Biochemist: The target is a multi-ubiquitin domain-containing protein: MASGFQRGKKRTPKLEGRGQLESVEREGPFKEWLGMPDLYRYTLVVDGTTYSYQTEDAELPVSVGDRVVFRYKETRAGNWVDRNSLGVAIDPSTYQRDS

The starting binder is an antibody Fv: VH: EVQLVESGGGLVQPGGSLRLSCAASGFLKKGDLYNWVRQAPGKGLEWVGEILIQLLNDTTHYAESVKGRFTISRDDSKNSLYLQMNSLKTEDTAVYYCARELVFLDYDNKVYYVMDPWGQGTTVTVSS VL: DIVMTQTPLSLSVTPGQPASISCKSSQSLLDSDGFNALNWVLQKPGQSPQRLIYEGSKRFSGVPDRFSGSGSGTDFTLKISRVEAEDVGVYYCMQTLTYLTFGQGTKLEIK

Modelled complex:
Amino acid sequence: MASGFQRGKKRTPKLEGRGQLESVEREGPFKEWLGMPDLYRYTLVVDGTTYSYQTEDAELPVSVGDRVVFRYKETRAGNWVDRNSLGVAIDPSTYQRDS
Amino acid sequence: EVQLVESGGGLVQPGGSLRLSCAASGFLKKGDLYNWVRQAPGKGLEWVGEILIQLLNDTTHYAESVKGRFTISRDDSKNSLYLQMNSLKTEDTAVYYCARELVFLDYDNKVYYVMDPWGQGTTVTVSS
Amino acid sequence: DIVMTQTPLSLSVTPGQPASISCKSSQSLLDSDGFNALNWVLQKPGQSPQRLIYEGSKRFSGVPDRFSGSGSGTDFTLKISRVEAEDVGVYYCMQTLTYLTFGQGTKLEIK
């Protein structure tokens, strides 16, 4: 229940993001740490806000134009998306068979 | 390995201007921070400012002592960062380092900040 | 702004003896993940700074195990269990919670 609400000054709650994915840029892969797999760095623009995301995957589970949902953190290096939290927000009432 | 090489230091009179360069051997990754840090003769390290590499508009912040006089910028085509120094004062005399602040998100979504690499430094002397 | 205070500012040590350096911050350096946003760097004579410790206590690859960092929140310590000639230089603590701030530095010399 404390999601999205900060309890005390030392704790930043996980934030929920959503909106239309306007652009995606992929960089990499990079090998920045020994013992880690090579990682891709993605820059996402969602409703005009820039987010960084880093993952082993060379493809994202989302495409430009999708409404997306995710969890993220505000950091000194901007907004960073949590691993495995990025997905398409599907509203069944707006579903189109041939889109 | 990624390397950073500063250049452009020299002797300049008070009130003058100088532009320092920091050439990266690798790609300037979006989402990474780069810092300028200086060291006056016989003194400790002092943070000058930062640039966060972003898709559209980079975000910059400066130490109070240089705000309004110094500007950090970049040129992706040259994989380079710049420190434009205007209205120079004798207290700006220092060795200037650029350093990458690598940002890393682990599998538990914890954020690490690691200053690596540091450049070799370039010397600025402000003297009449 | 976070103020970082190191003590001592100078340390002269006989080879093989321990050394201890204190770093205090004006506010807690614990981040939202419970990690300390504190690094230690070493500047050897005539060289640029080099990484030593991150997150208050973790050694970078290639750093000898005679170096150890400890502490949390506002009080941090760097210890060298047995000082060697190659350890000469100036040690800085550096916070990364809000921009960067360095301690004044501690000059380590061999006696």
């Amino acid at each position: 229940m404390a999601s999205g609400f900060q309890r005390g000054k030392k704790r930043t709650p996980k934030l929920e993001g959503r909106g239309q994915l306007e652009s995606v840029e992929r960089e990499g892969p990079f090998k920045e740490w020994l013992g880690m797999p090579d990682l891709y760095r993605y820059t996402l623009v969602v409703d005009g806000t820039t987010y960084s995301y880093q993952t082993e995957d060379a493809e994202l589970p989302v495409s430009v134009g999708d409404r997306v949902v995710f969890r993220y953190k505000e950091t000194r290096a901007g907004n960073w998306v949590d691993r495995n939290s990025l997905g398409v927000a599907i509203d069944p009432s707006t579903y189109q068979r041939d889109s | 390995e990624v390397q950073l090489v500063e250049s452009g230091g020299g002797l300049v009179q008070p009130g003058g201007s100088l532009r320092l360069s920091c050439a990266a051997s690798g790609f300037l990754k979006k989402g990474d921070l780069y810092n300028w840090v200086r060291q006056a003769p016989g003194k400790g390290l002092e943070w000058v400012g930062e640039i966060l590499i972003q898709l559209l508009n980079d975000t910059t912040h400066y130490a109070e002592s240089v705000k309004g006089r110094f500007t950090i910028s970049r040129d992706d085509s040259k994989n380079s960062l710049y420190l434009q120094m205007n209205s120079l004062k004798t207290e700006d005399t220092a060795v200037y380092y650029c350093a990458r602040e690598l940002v890393f998100l682990d599998y538990d979504n914890k954020v690490y900040y690691v200053m690596d690499p540091w450049g070799q430094g370039t010397t600025v002397t402000v003297s009449s | 702004d976070i103020v970082m205070t190191q003590t001592p500012l100078s340390l002269s040590v006989t080879p093989g003896q321990p050394a201890s350096i204190s770093c205090k911050s004006s506010q807690s350096l614990l981040d939202s993940d419970g990690f300390n946003a504190l690094n230690w760097v070493l500047q050897k004579p005539g060289q640029s700074p080099q990484r030593l410790i991150y997150e208050g206590s973790k050694r970078f690859s290639g750093v000898p195990d005679r170096f150890s960092g400890s502490g949390s929140g506002t009080d941090f310590t760097l210890k060298i269990s047995r000082v060697e000639a190659e350890d000469v230089g100036v040690y800085y603590c550096m916070q990364t919670l809000t921009y960067l701030t360095f301690g004044q530095g501690t000059k380590l010399e061999i006696k």

Where do they meet?

Structural biologist: On a set of strands and loops offering acidic E25, E27 and E32, basic R41, R76 and R83, and hydrophobic W33, M36 and W80. Target residues have no prefix, while H: and L: mark the antibody's heavy and light chains, each numbered sequentially. All structures and binding effects here are computed predictions, not laboratory measurements.

Biochemist: Each variant is compared with the template, the best design so far. What does H:D32W do in CDR-H1?

Structural biologist: It is predicted to weaken binding greatly. The aspartate forms a salt bridge with R41, whereas with tryptophan the antibody cannot be placed reliably. Lost charge pairing, added bulk or both could be responsible. The starting design remains the template.

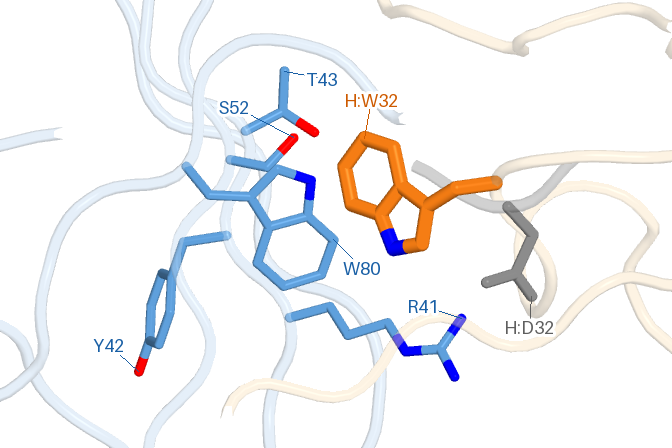
H:D32W near R41, T43 and W80, with the old side chain gray, the new one orange and target residues blue. Throughout, dashed lines are the polar contacts of just the one model drawn; some don't hold up in repeat predictions, and the text doesn't count them.

Biochemist: And H:F104I, in CDR-H3?

Structural biologist: Predicted binding is about unchanged, so phenylalanine stays. Its ring rests against W33, M36 and L39, while isoleucine finds no consistent partner. New contacts elsewhere, H:K29 with E27 and H:V111 with K73, may compensate.

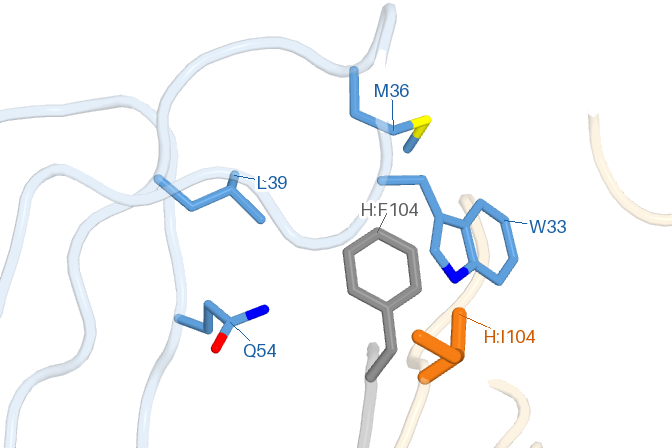
H:F104I beside target W33, M36 and L39.

Biochemist: What about its neighbor, H:L105M?

Structural biologist: This change is expected to enhance affinity, and it enters the template. Leucine touches only W80. Methionine reaches K73, W80, V81 and D82, and both its backbone and that of H:D106 hydrogen-bond to R83. The longer, unbranched side chain probably lets the loop settle closer against the target.

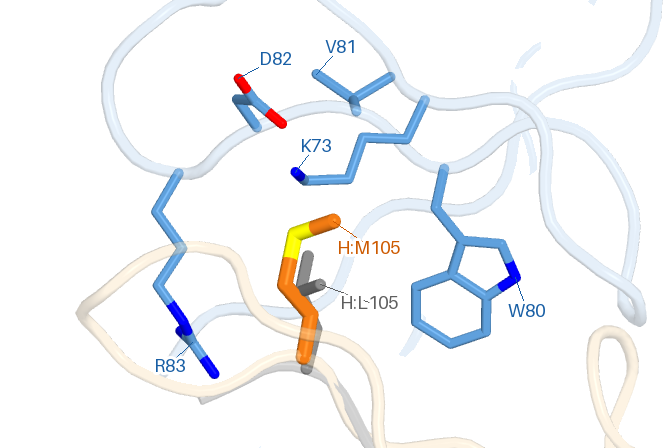
H:L105M among target K73, W80, V81, D82 and R83.

Biochemist: How does H:K29R fare in CDR-H1?

Structural biologist: It is predicted to bind better and is carried forward. Both residues form a salt bridge with E32 and lie against F30 and the similarly charged R41. Elsewhere, the H:M105 backbone gains a hydrogen bond to Q54, while H:R100 and H:L102 lose contact with E32. Arginine's flat guanidinium group may suit this spot, but the contacts do not settle why.

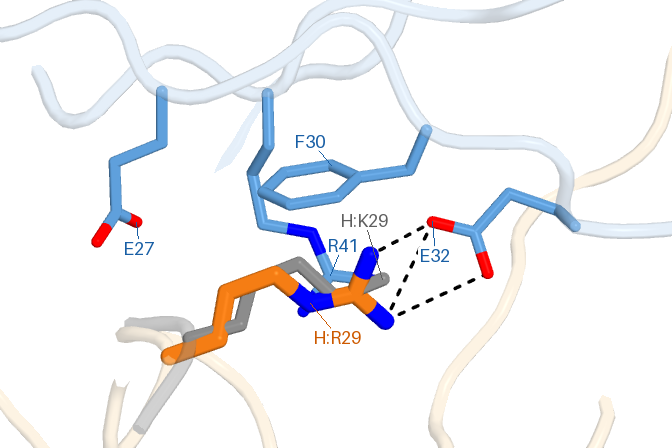
H:K29R with target F30, E32 and R41.

Biochemist: What happens with H:R29M?

Structural biologist: Predicted binding is sharply reduced, so arginine stays. Methionine keeps neither the E32 salt bridge nor the packing. The antibody shifts, making some new contacts but losing the backbone hydrogen bonds from H:K30 to E27 and R41. This suggests that the positive charge helps position the loop.

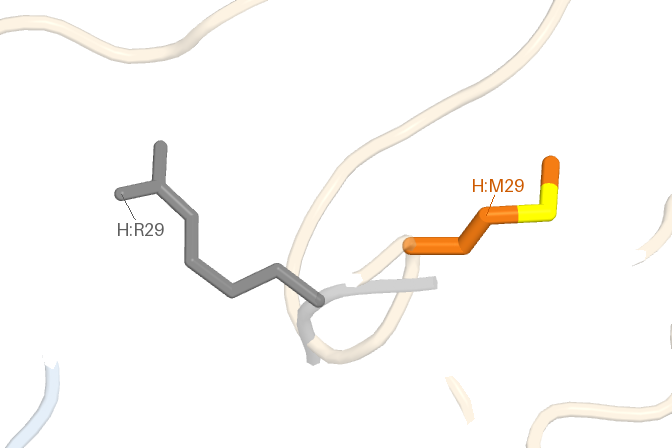
H:R29M, with the old binder superimposed on the new pose and no target residue close enough to show.

Biochemist: And L:Y99D, in CDR-L3?

Structural biologist: Expected affinity is about the same, and the template stands. Tyrosine only grazes R76, and aspartate makes no lasting contact. Apparently there is little to lose here, and a negative charge in the vicinity of an arginine does not guarantee a salt bridge.

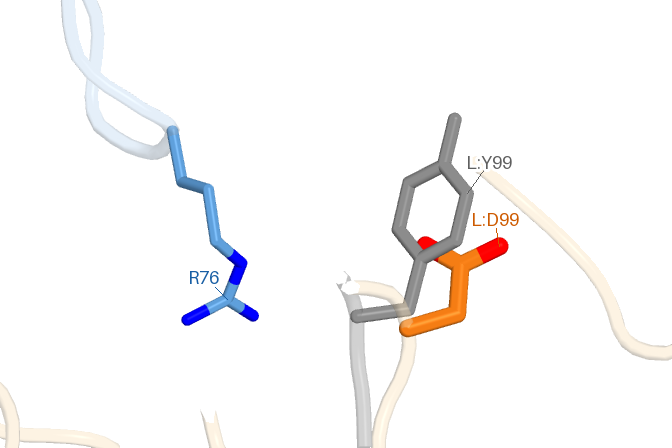
L:Y99D near target R76.

Biochemist: Back in CDR-H3, what does H:Y113A do?

Structural biologist: It is predicted to weaken binding and is set aside. Tyrosine lies against R76 and hydrogen-bonds to its backbone. Alanine does neither, presumably being too short, and the contacts gained elsewhere do not seem to make up for it.

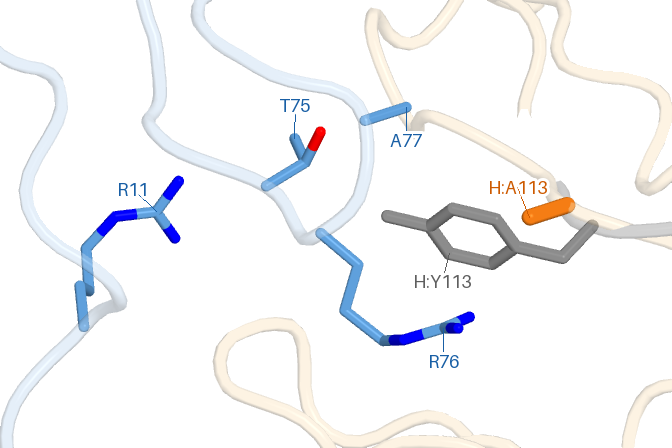
H:Y113A beside target T75, R76 and A77.

Biochemist: And H:Y113W?

Structural biologist: That variant is predicted to bind far worse, so tyrosine remains. Tryptophan touches T75, R76 and A77 but lacks the hydrogen bond to the R76 backbone, and H:M105 loses its bond to Q54. With both smaller and larger replacements disfavored, tyrosine's shape and hydroxyl appear to fit this template best.

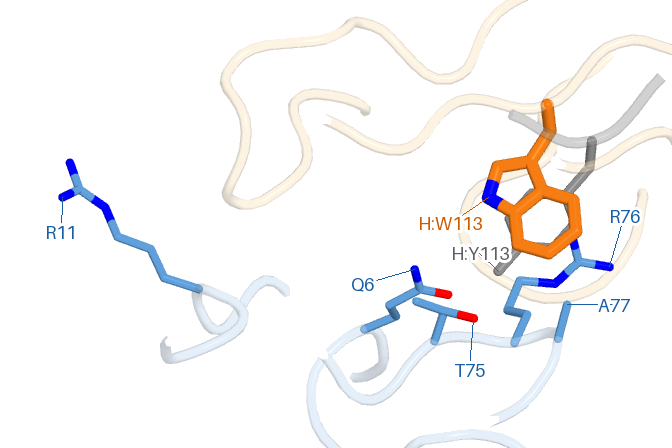
H:Y113W beside target T75, R76 and A77.

Biochemist: What about H:D32K, in CDR-H1?

Structural biologist: It is expected to reduce affinity greatly and is not kept. Lysine puts a positive charge where aspartate pairs with R41, and no dependable binding arrangement emerges. Together with the tryptophan variant, this points to the salt bridge as an anchor.

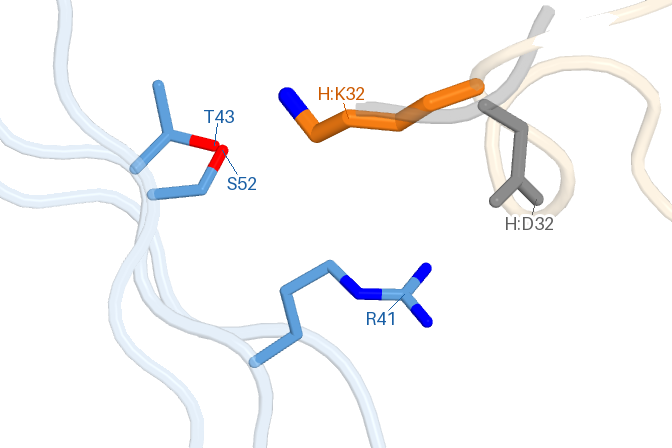
H:D32K near target R41, T43 and S52.

Biochemist: How does H:R29L compare with the template?

Structural biologist: Predicted binding is much weaker, and arginine is retained. Leucine cannot form the E32 salt bridge, and the complex is too uncertain for its contacts to be read. Since methionine also fares poorly, hydrophobic character alone seems insufficient here.

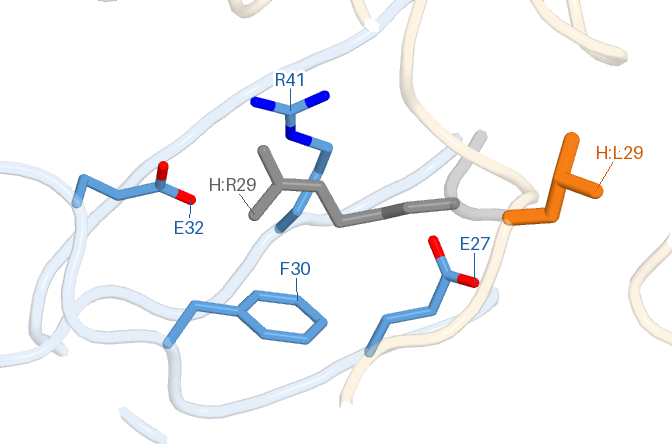
H:R29L overlaid on the earlier design's pose, with target F30, E32 and R41.

Biochemist: What does H:Y112R do in CDR-H3?

Structural biologist: It is predicted to strengthen binding greatly, and it joins the template. Tyrosine has no stable partner, and arginine merely brushes L34, so direct contacts do not explain the gain. Around it, H:M105 picks up packing with R83, H:V111 meets W80, and the H:N109 backbone hydrogen-bonds to K14. Meanwhile, R76 loses its salt bridge with H:E50 and its hydrogen bond with H:Y113. The benefit may come indirectly, from how the loop sits.

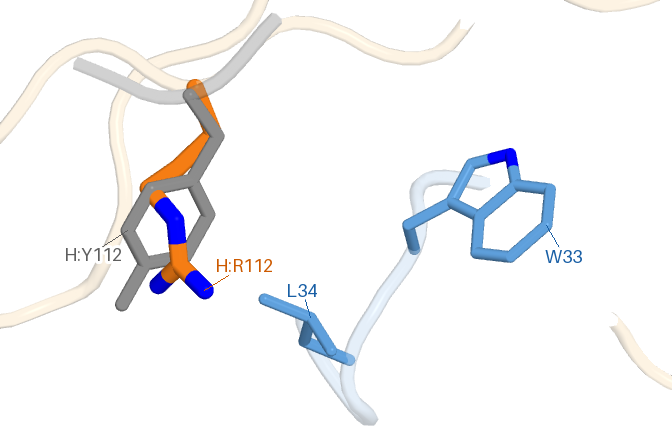
H:Y112R near target W33 and L34.

Biochemist: And H:K30R, in CDR-H1?

Structural biologist: Predicted binding is essentially unchanged, so lysine stays. Arginine preserves the packing against E25 and E27, the E25 salt bridge, and the backbone hydrogen bonds to E27 and R41. It gives up the E27 salt bridge, but either basic residue seems to suit this acidic patch.

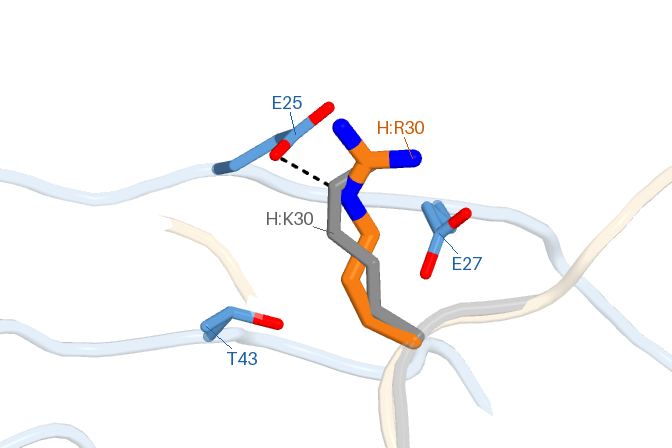
H:K30R with target E25, E27 and T43.

Biochemist: What comes of H:R112L?

Structural biologist: Expected affinity falls steeply, and the template keeps arginine. Leucine trades the glancing L34 contact for packing against W33, and the two lost bonds to R76 return. However, packing disappears between H:K30 and E27, H:L33 and A77, and H:L56 and V45. This position plausibly influences the seating of several loops, so a local gain can mislead.

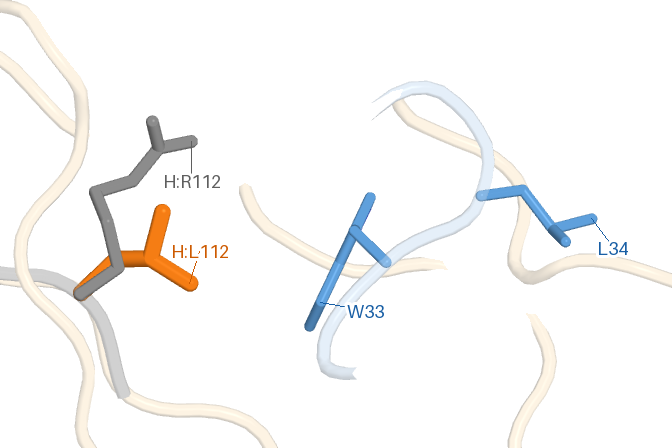
H:R112L near target W33 and L34.

Biochemist: And H:Y107S, also in CDR-H3?

Structural biologist: It is predicted to bind about equally well, leaving the template as it is. Tyrosine rests on M36 and P37, while serine only skims M36 and R83. The ring's packing apparently contributes little.

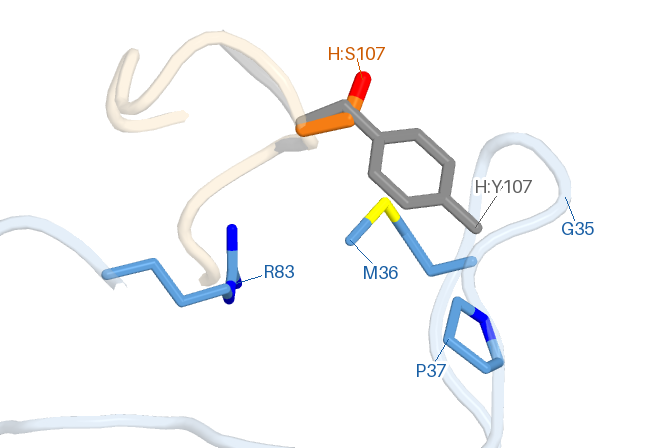
H:Y107S among target M36, P37 and R83.

Biochemist: What about H:V103D, in the same loop?

Structural biologist: Predicted binding is greatly reduced, so valine stays. Both residues sit against A77 and W80 and hydrogen-bond to R41 through the backbone, and aspartate even adds a salt bridge with R41. The likely cost is stripping water from a carboxylate in a hydrophobic spot, which the ion pair may not repay.

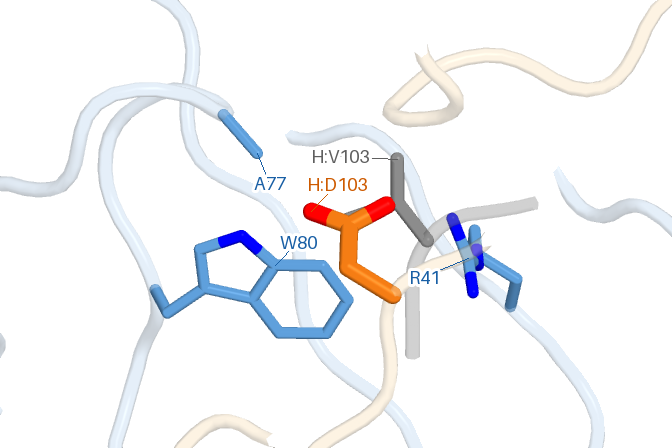
H:V103D with target R41, A77 and W80.

Biochemist: How does H:L52T fare in CDR-H2?

Structural biologist: It is expected to reduce affinity and is dropped. Threonine touches A77 as leucine does, but H:R29 loses its packing with R41, H:M105 its packing with R83, and L:T96 a hydrogen bond to R76. A smaller, more polar side chain may support the interface less well.

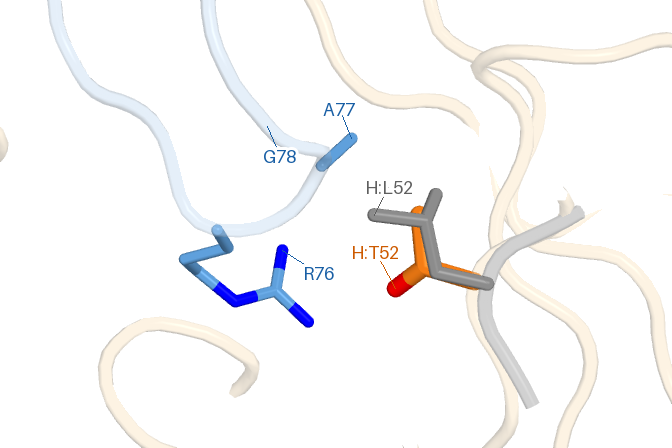
H:L52T beside target R76, A77 and G78.

Biochemist: And H:Y107I, in CDR-H3?

Structural biologist: Predicted affinity hardly moves, so tyrosine remains. Isoleucine keeps the M36 contact and gives up P37. Aromatic, small polar and branched side chains all perform similarly, suggesting a tolerant position.

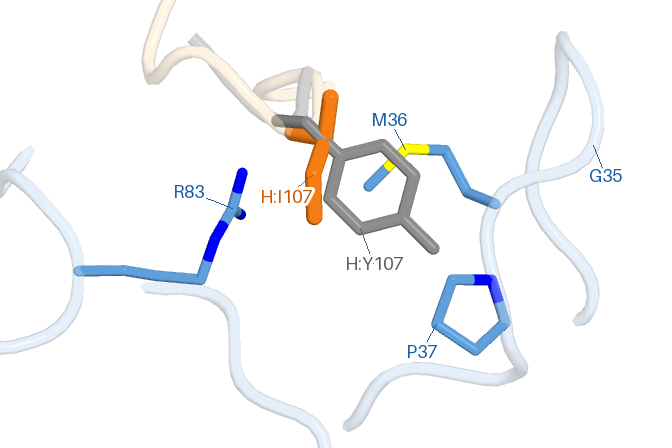
H:Y107I among target M36, P37 and R83.

Biochemist: What does H:L56I do in CDR-H2?

Structural biologist: Predicted binding is about unchanged, and leucine stays. Both isomers lie against V45, which seems to accept either shape. The H:N109 hydrogen bond to K14 and the packing of L:S32 against T12 disappear without evident cost.

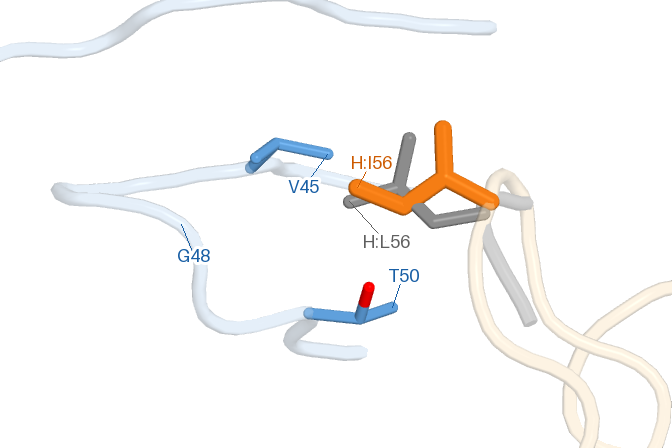
H:L56I near target V45, G48 and T50.

Biochemist: Which design is best overall?

Structural biologist: The one carrying H:K29R+H:L105M+H:Y112R. It is predicted to bind far better than the start, with a confidently modelled interface.

Its sequence is: VH: EVQLVESGGGLVQPGGSLRLSCAASGFLRKGDLYNWVRQAPGKGLEWVGEILIQLLNDTTHYAESVKGRFTISRDDSKNSLYLQMNSLKTEDTAVYYCARELVFMDYDNKVRYVMDPWGQGTTVTVSS VL: DIVMTQTPLSLSVTPGQPASISCKSSQSLLDSDGFNALNWVLQKPGQSPQRLIYEGSKRFSGVPDRFSGSGSGTDFTLKISRVEAEDVGVYYCMQTLTYLTFGQGTKLEIK

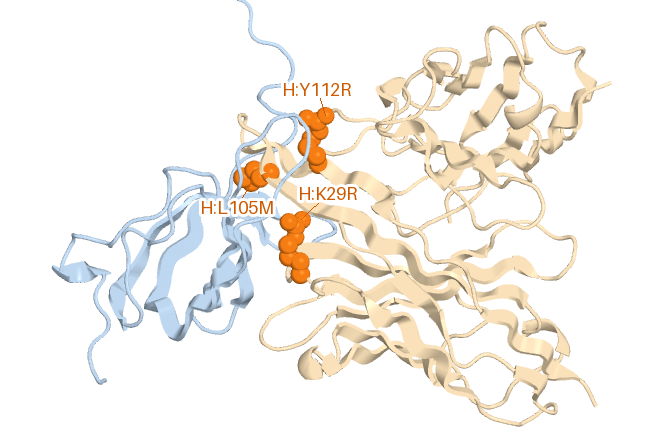
The final complex, with the target pale blue, the binder pale orange and side chains differing from the start as orange spheres.

Biochemist: So what does this target want from a binder?

Structural biologist: The predictions favor matched charges in CDR-H1: a basic residue, preferably arginine, at H:29 facing E32, lysine or arginine at H:30 facing E25, and aspartate at H:32 facing R41. In CDR-H3 they favor nonpolar valine at H:103 against A77 and W80, flexible methionine at H:105 along W80 to R83, and tyrosine at H:113 against R76. Arginine is preferred at H:112 despite scant direct contact, as is leucine at H:52 beside A77. H:56, H:104, H:107 and L:99 tolerate the replacements tried.

They disfavor hydrophobic replacements for the charges at H:29, H:32 and H:112, charge reversal at H:32, aspartate at H:103, threonine at H:52, and either shrinking or enlarging H:Y113.